Engineer: The target is Immunity protein 50 from Sphingomonadales: MSGEKHPKLENVDLDTSYVLGVIYDDVSLTLEMDFHLLEGHPRFEHTDAEEGCYRKGFIRFSDMEDLRLKKTRAADSADLDLSVIESATLDGEYFHMLGGWGEIELTASSIRIAID

The starting nanobody, numbered sequentially along its chain, is: EVQLVESGGGLVQPGGSLRLSCAASGRTSSILLMAWYRQAPGKGRELVAGIDFAGDTEYADSVKGRFTISRDNAKNTLYLQMNSLRPEDTAVYYCAASNRIPLVGNPYAESYMKYWGQGTLVTVSS

The two are predicted to dock like this:
């Protein structure tokens, strides 16, 4: 279904969110996140801060296929902010992310998103 | 679960060399970081060297140029080659591993390590 978005990502801008950590535990991958919330999100709070509304949480992928983790090597990352996301796409079961840390690519039949 | 078992400790004279090994077993495919820590008598435990799944390494300043961390993925074994040993290198050496990489702060903070070996004693003395 073209254009369909995960319900928990309604009014969340992943490309301006941050990835704070990567946890790989057995058959699951968890991204620790600082989610950029937009107006209309249930957890959105108005703030005078110019950077916007952020809330910690996670994305957990389970029942994964074709997991690829590619880390930016230390020689190439000396001045990078590893938590910055360049692009992130969640399209059905397919997830792809590029950022300062590197690249994550996977297909998962179980995706759980939690925002604090 | 992951189990870690160190070996290779012993008594060595100043200026000597020693190679530590850490065999990992269990769910080793989930390990993203491995490291050596050491604890001298009466002191806190400190990072010696770390290596991640991509092969990037980190060393404590006190061991740079003398110690080399390496990993044999086929054997799931972590190594620490220790050259030019000094009496102040005397400590119990611990192998540690984590399935987590924090992307802010110090990824080798002791509190982030999930799995620990029981340690192997290295004594550098004449």
């Amino acid at each position: 279904m073209s254009g369909e978005k995960h319900p928990k990502l309604e009014n969340v801008d992943l490309d301006t969110s941050y990835v704070l950590g990567v946890i790989y535990d057995d058959v699951s991958l968890t991204l620790e996140m600082d989610f950029h919330l937009l107006e209309g999100h249930p957890r959105f709070e108005h703030t005078d801060a110019e950077e916007g509304c952020y809330r910690k949480g996670f994305i957990r992928f389970s029942d994964m296929e074709d997991l690829r983790l590619k880390k930016t090597r230390a020689a190439d990352s000396a001045d990078l902010d590893l938590s910055v996301i360049e692009s992130a796409t969640l399209d059905g079961e397919y997830f792809h992310m590029l950022g300062g840390w590197g690249e994550i690519e996977l297909t998962a039949s179980s995706i759980r998103i939690a925002i604090d | 679960e992951v189990q870690l078992v160190e070996s290779g400790g012993g008594l060595v004279q100043p200026g000597g060399s020693l190679r530590l090994s850490c065999a990992a077993s269990g769910r080793t495919s989930s390990i993203l970081l491995m490291a050596w820590y050491r604890q001298a008598p009466g002191k806190g435990r400190e990072l010696v060297a770390g290596i991640d799944f991509a092969g990037d390494t980190e060393y404590a300043d006190s061991v740079k140029g003398r110690f080399t961390i390496s990993r044999d993925n086929a054997k799931n074994t972590l190594y620490l080659q220790m050259n030019s040993l000094r009496p102040e290198d005397t400590a119990v050496y611990y192998c540690a591993a984590s399935n987590r990489i924090p992307l802010v702060g110090n990824p080798y903070a002791e509190s982030y390590m999930k799995y620990w070996g029981q340690g192997t004693l290295v004594t550098v003395s004449s």

Analyst: Every structure and every effect on binding here is a computed prediction, not a measurement.

Engineer: I only have budget for candidates that improve binding. Does the binder with S30T, V104G and Y112E qualify?

Analyst: It doesn't; predicted binding goes down. In CDR1, T30 keeps serine's contact with target Y24 and adds D25 and D26. In CDR3, G104 loses valine's light touch on target S83, while position 112 has no steady contact either way. Elsewhere, binder A54 leaves target K71, and binder D56 loses its salt bridge to R73. No single edit can be blamed.

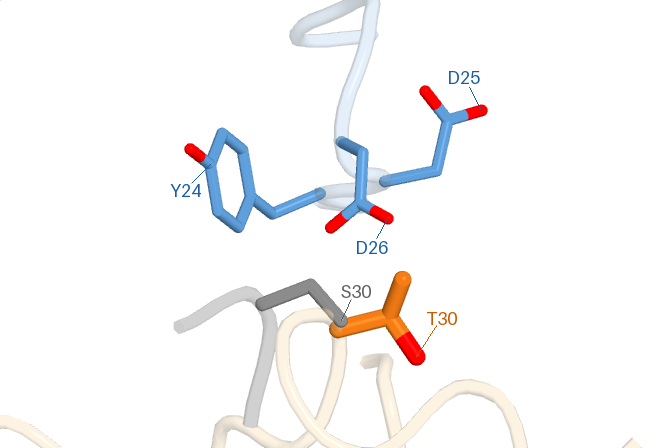
S30T beside target Y24, D25 and D26, with the old side chain gray, the new one orange and target residues blue. Each close-up shows one of several predicted models, with close polar atoms joined by dashes; the text follows the consensus of the predictions, so the two can differ.

Engineer: Does L103N give better affinity than the reference, still the starting design?

Analyst: No, predicted affinity is far poorer. L103 in CDR3 nestles against target V19, L20, L82 and W101, and its backbone hydrogen-bonds to that of L20. With asparagine, no reliable binding arrangement emerges. A polar amide probably suits this greasy patch badly.

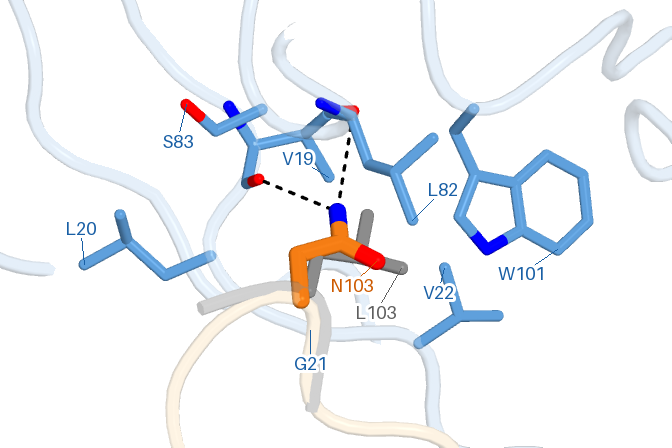
L103N with target V19, L20, L82 and W101.

Engineer: Do L32M, D56E and R100V together sacrifice binding strength?

Analyst: Yes, a great deal in the prediction, and the binder's placement becomes uncertain. In the reference, binder L32 rests on target Y24, D56 in CDR2 pairs with target K71 and R73, and R100 in CDR3 lies on target I23 and pairs with E32. Valine cannot keep that last salt bridge, but any of the edits could contribute.

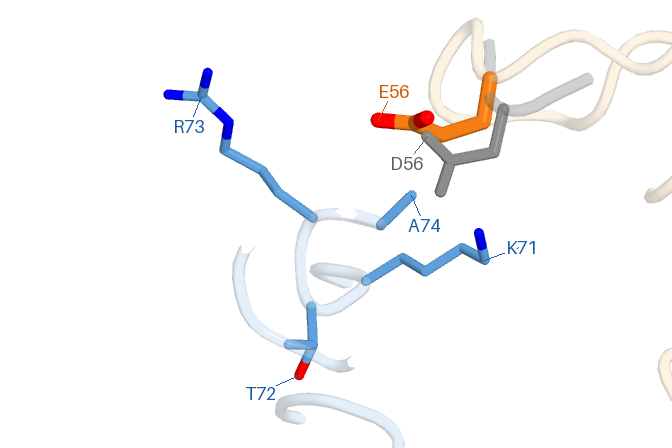
D56E with target K71, T72, R73 and A74.

Engineer: Is the S30L candidate worth synthesizing if my goal is tighter binding?

Analyst: No, it is predicted to bind worse. Position 30 trades its contact with target Y24 for D25 and D26. Leucine may be too bulky or too hydrophobic beside those two carboxylates.

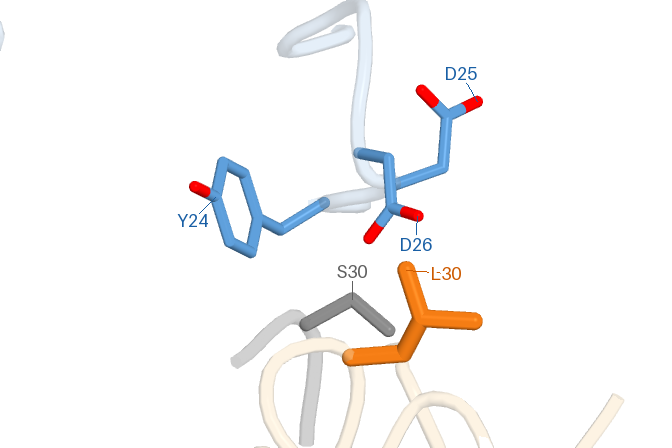
S30L with target Y24, D25 and D26.

Engineer: Does L32K impair binding?

Analyst: Yes, modelled binding is severely impaired. Leucine lies against target Y24, whereas the lysine candidate has no dependable docked structure. A charge may be costly to bury at this CDR1 position.

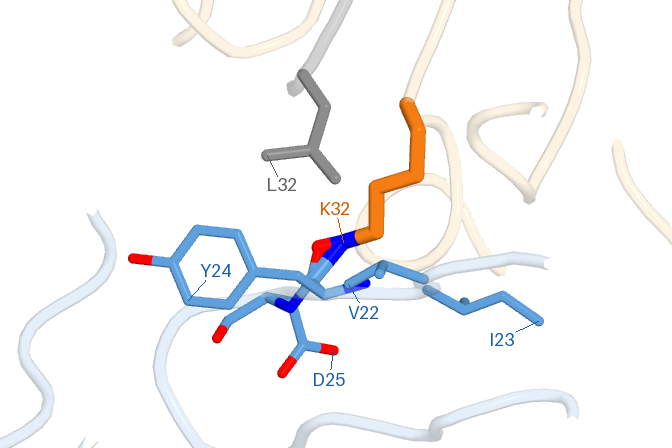
L32K with target V22, I23, Y24 and D25.

Engineer: Imagine a candidate differing from the reference only by F53A. How would its affinity compare?

Analyst: Expected affinity is much lower. F53 in CDR2 sits against target K71 and W101, and with alanine the binder cannot be placed confidently. A methyl group presumably cannot replace the ring's broad contact with the lysine chain and the tryptophan.

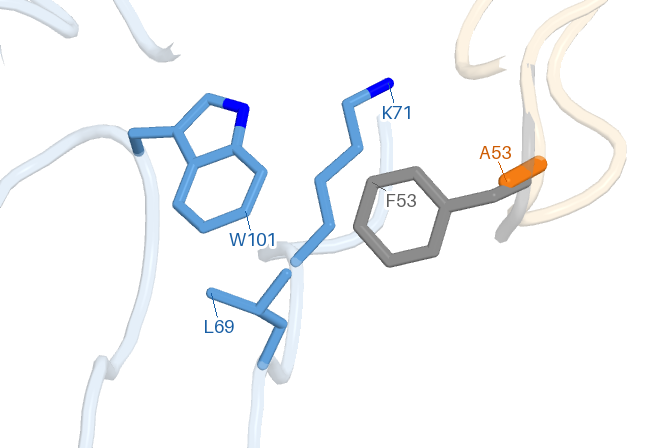
F53A with target L69, K71 and W101.

Engineer: Does S29I with L32Y earn a place in my budget?

Analyst: It doesn't; computed binding drops sharply. In the reference CDR1, S29 only grazes target Y24, while L32 rests against it. The new complex is too uncertain to show what isoleucine or tyrosine does there.

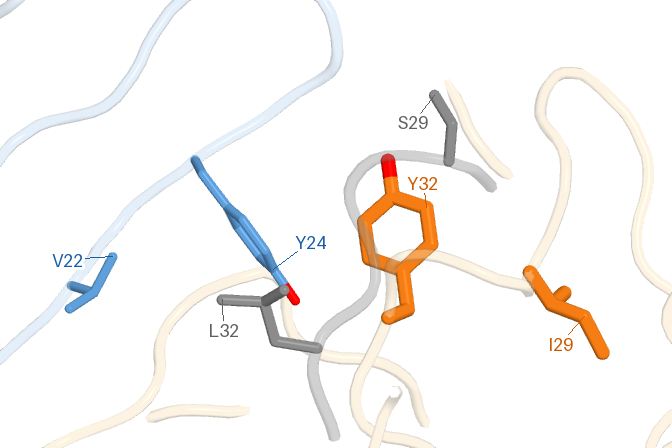
L32Y and S29I with target V22 and Y24.

Engineer: Do A54S and Y112E give better affinity than the reference has?

Analyst: Yes, predicted affinity is better, and both edits enter the reference. S54 in CDR2 contacts target K71 as alanine does, and position 112 still has no steady partner. Binder D56 even loses its packing and salt bridge with target R73, so the contacts don't explain the gain.

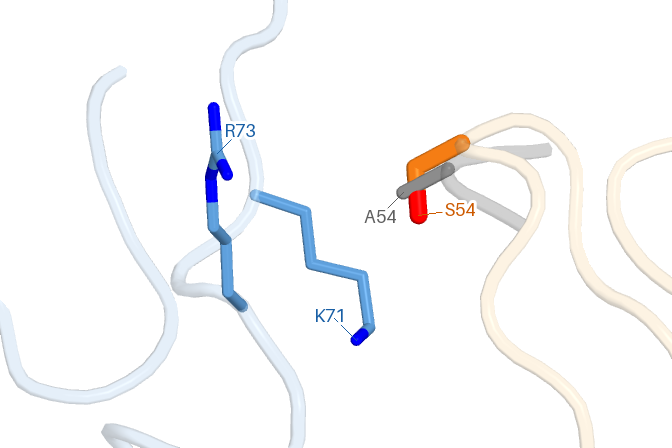
A54S with target K71 and R73.

Engineer: Does adding S30T, L32F and M34E sacrifice binding strength?

Analyst: No, predicted strength improves, and all three CDR1 edits carry forward. F32 reaches target V22 and L69 as well as leucine's partner, Y24. T30 touches target Y24, D25 and D26, where serine in the outgoing reference meets only D25. Position 34 makes no steady contact before or after, and binder F53 loses a contact with target L69. Wider hydrophobic coverage by F32 is a plausible reason, though no edit is isolated.

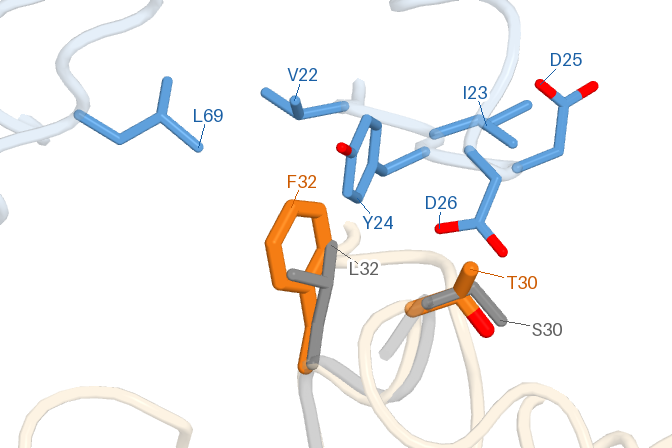
S30T and L32F with target V22, I23, Y24, D25, D26 and L69.

Engineer: Is a candidate with S54E and N99M worth synthesizing for tighter binding?

Analyst: No, it is expected to bind far worse. N99 in CDR3 hydrogen-bonds to the backbone of target Y24 through both its backbone and side chain, while methionine merely brushes that strand. E54 stays on target K71 and adds a hydrogen bond to its backbone, but binder D56 lets go of target A74. The lost bonds may outweigh the new one.

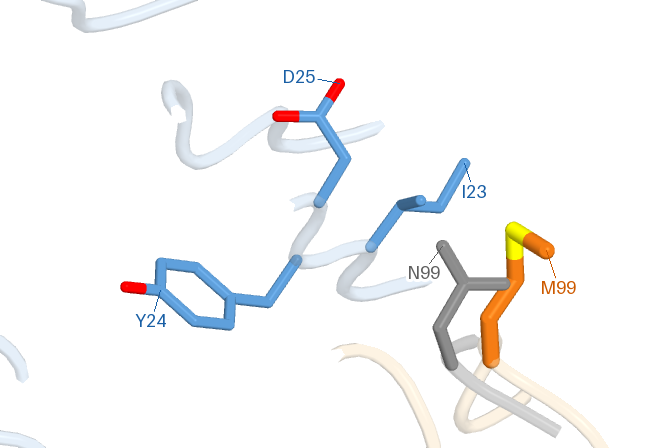
N99M with target I23, Y24 and D25.

Engineer: Do R27Y and D52G impair binding?

Analyst: Yes, heavily, according to the prediction. R27 in CDR1 forms a salt bridge with target D26 and a hydrogen bond to the backbone of D25. D52 in CDR2 lies against target K71 and pairs with its charge. Neither replacement holds a steady contact. Binder T30 also slips off target D25 and D26, and binder S29 swaps a hydrogen bond to D26 for contact with D25. Removing both charge pairs probably matters.

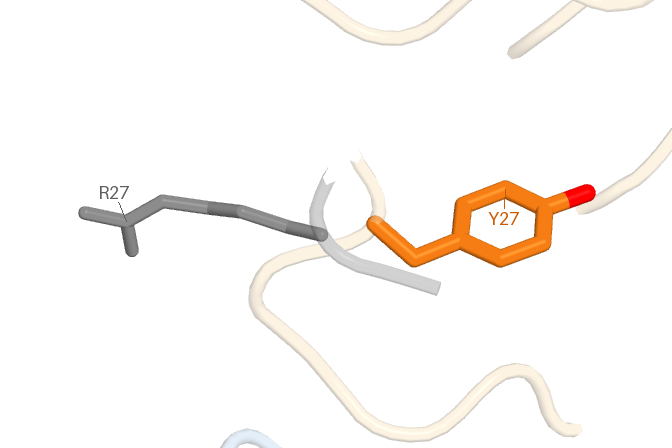
R27Y, with the old binder laid onto the new pose and no target residue near enough to draw.

Engineer: Do R27H and R100K improve on the reference's affinity?

Analyst: No, modelled affinity is poorer. H27 hydrogen-bonds to target D26 but lacks arginine's salt bridge and its bond to the D25 backbone. K100 keeps the contact with target I23 and the salt bridge to E32, yet no longer packs against E32. Arginine's reach and broad charged tip may help at either site.

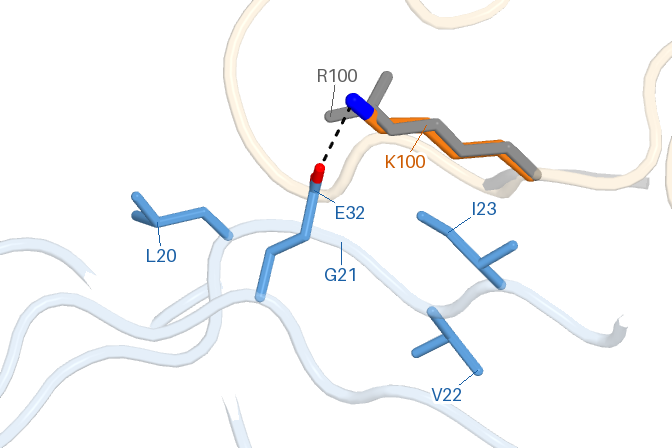
R100K with target L20, G21, V22, I23 and E32.

Engineer: Do R27Y and F32Y cost binding strength?

Analyst: Yes, the predicted loss is large. Y27 again gives up target D25 and D26. Y32 loses target Y24 and L69 and only skims V22, while binder S29 and T30 also shed contacts. The added hydroxyl may fit poorly on that hydrophobic surface, but its effect can't be separated from that of R27Y.

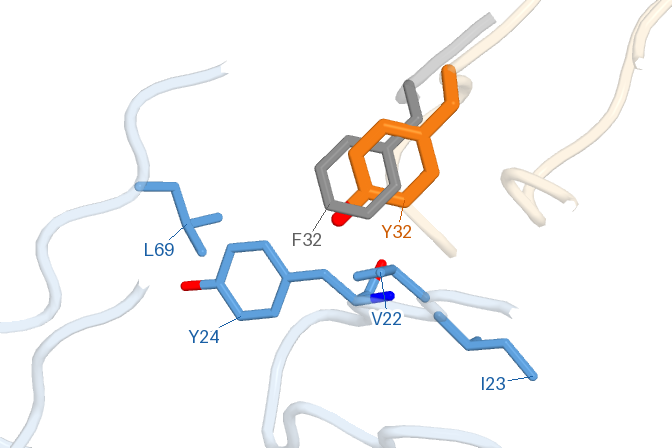
F32Y with target V22, I23, Y24 and L69.

Engineer: Would I31L be worth making if I want tighter binding?

Analyst: Yes, likely so; predicted binding improves, and this becomes the reference. Neither isoleucine nor leucine at this CDR1 position steadily touches the target. However, binder F32 gains contact with target I23, and binder I101 with target V22. The different branching may help indirectly by letting the loops settle.

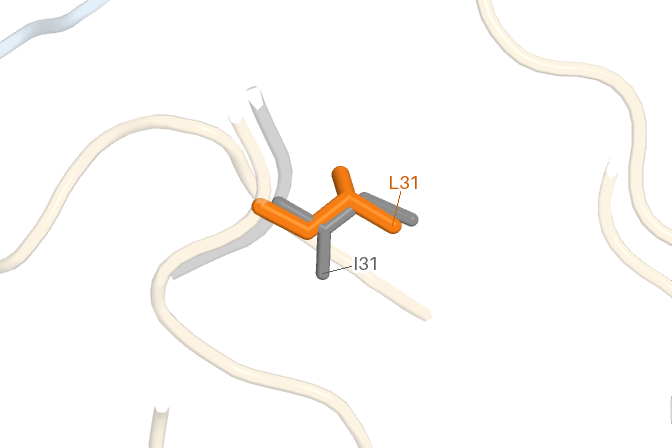
I31L, with no target residue near enough to draw.

Engineer: Does R100E impair binding?

Analyst: Yes, computed binding is greatly impaired. Glutamate still lies on target I23, but the salt bridge and packing with target E32 disappear. Two negative charges replace a complementary pair, so repulsion probably adds to the loss.

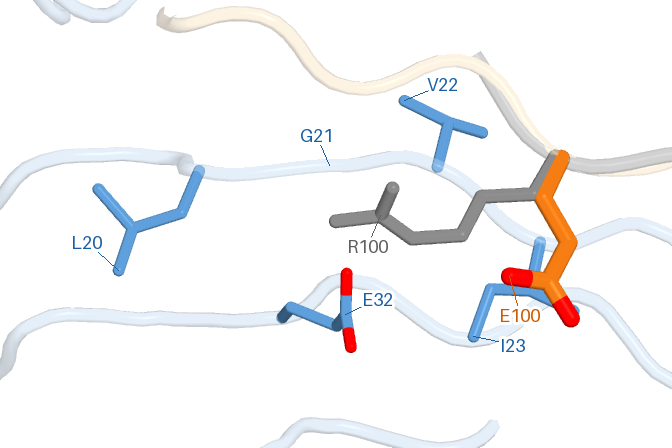
R100E with target L20, G21, V22, I23 and E32.

Engineer: Suppose the only difference from the reference is F32W. How does affinity compare?

Analyst: It is predicted to be much lower. Tryptophan keeps target V22, Y24 and L69 and reaches target L29, but loses I23, while binder I101 stops packing against V22. The larger ring may disturb a close fit.

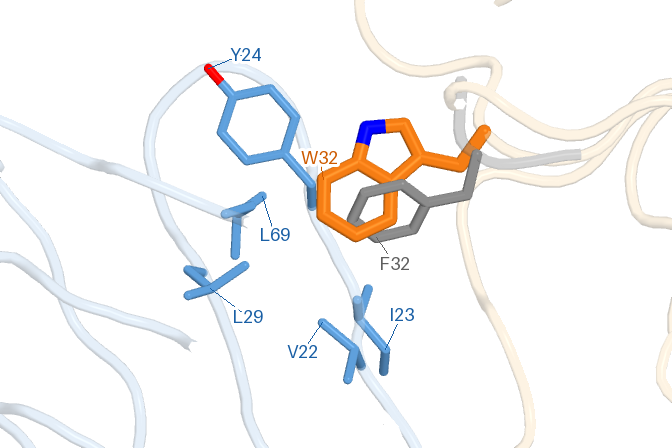
F32W with target V22, I23, Y24, L29 and L69.

Engineer: Do S29F and V104M qualify for my budget?

Analyst: They don't; predicted binding goes down. Both original residues touch the target only lightly. F29 now lies on target D25 and D26, with its backbone hydrogen-bonded to D26. M104 meets target L20 and S83, and binder L103 also gains S83. Binder T30, though, loses D25 and D26, so F29 may be displacing a useful neighbor.

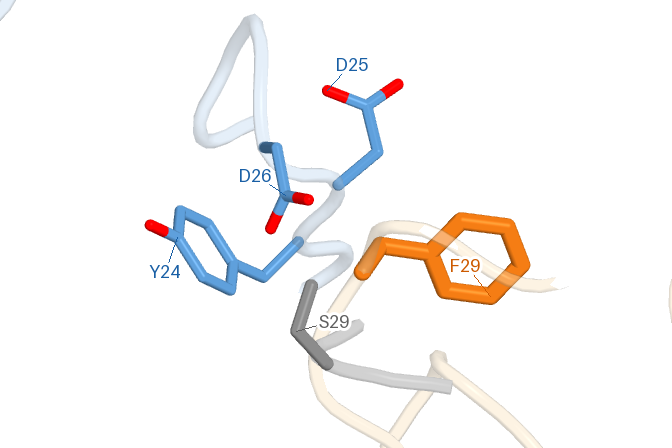
S29F with target Y24, D25 and D26, the old binder laid onto the new pose.

Engineer: Which design is best overall?

Analyst: The one carrying S30T, I31L, L32F, M34E, A54S and Y112E. It is predicted to bind far better than the start, with a confidently modelled interface.

Its sequence is: EVQLVESGGGLVQPGGSLRLSCAASGRTSTLFLEAWYRQAPGKGRELVAGIDFSGDTEYADSVKGRFTISRDNAKNTLYLQMNSLRPEDTAVYYCAASNRIPLVGNPYAESEMKYWGQGTLVTVSS

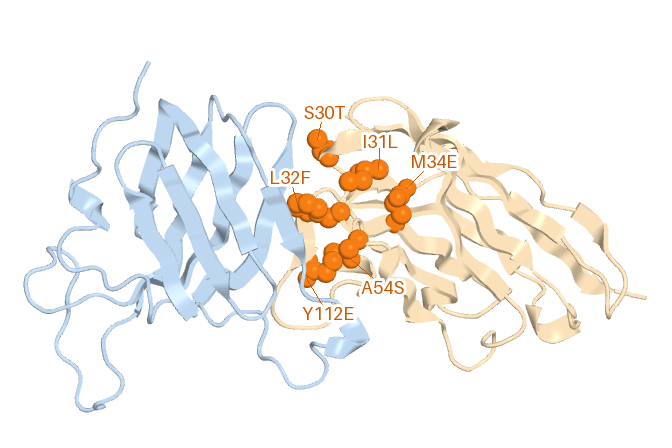
The final complex, with the target pale blue, the binder pale orange and side chains that differ from the start as orange spheres.

Engineer: What does this target want from a binder?

Analyst: The predictions favor a CDR3 that runs along the target's strand, with binder N99, I101 and L103 bonding backbone to backbone with target Y24, V22 and L20. They favor hydrophobic leucine at 103 and a positive residue at 100, probably best arginine, facing target E32.

In CDR2, they favor an aromatic ring at 53 against target L69, K71 and W101, with acidic D52 and D56 and a small residue at 54 around target K71. In CDR1, the preferred combination is T30, L31 and F32, whose ring covers target V22, I23, Y24 and L69. Binder R27 is not among the final design's main contacts, but every candidate replacing it fares worse, always alongside another edit.

The single edits argue against a polar residue at 103, a negative charge at 100, removing the ring at 53, leucine at 30, and lysine or tryptophan at 32. Bulk that adds contacts while displacing existing ones tends to lower predicted binding.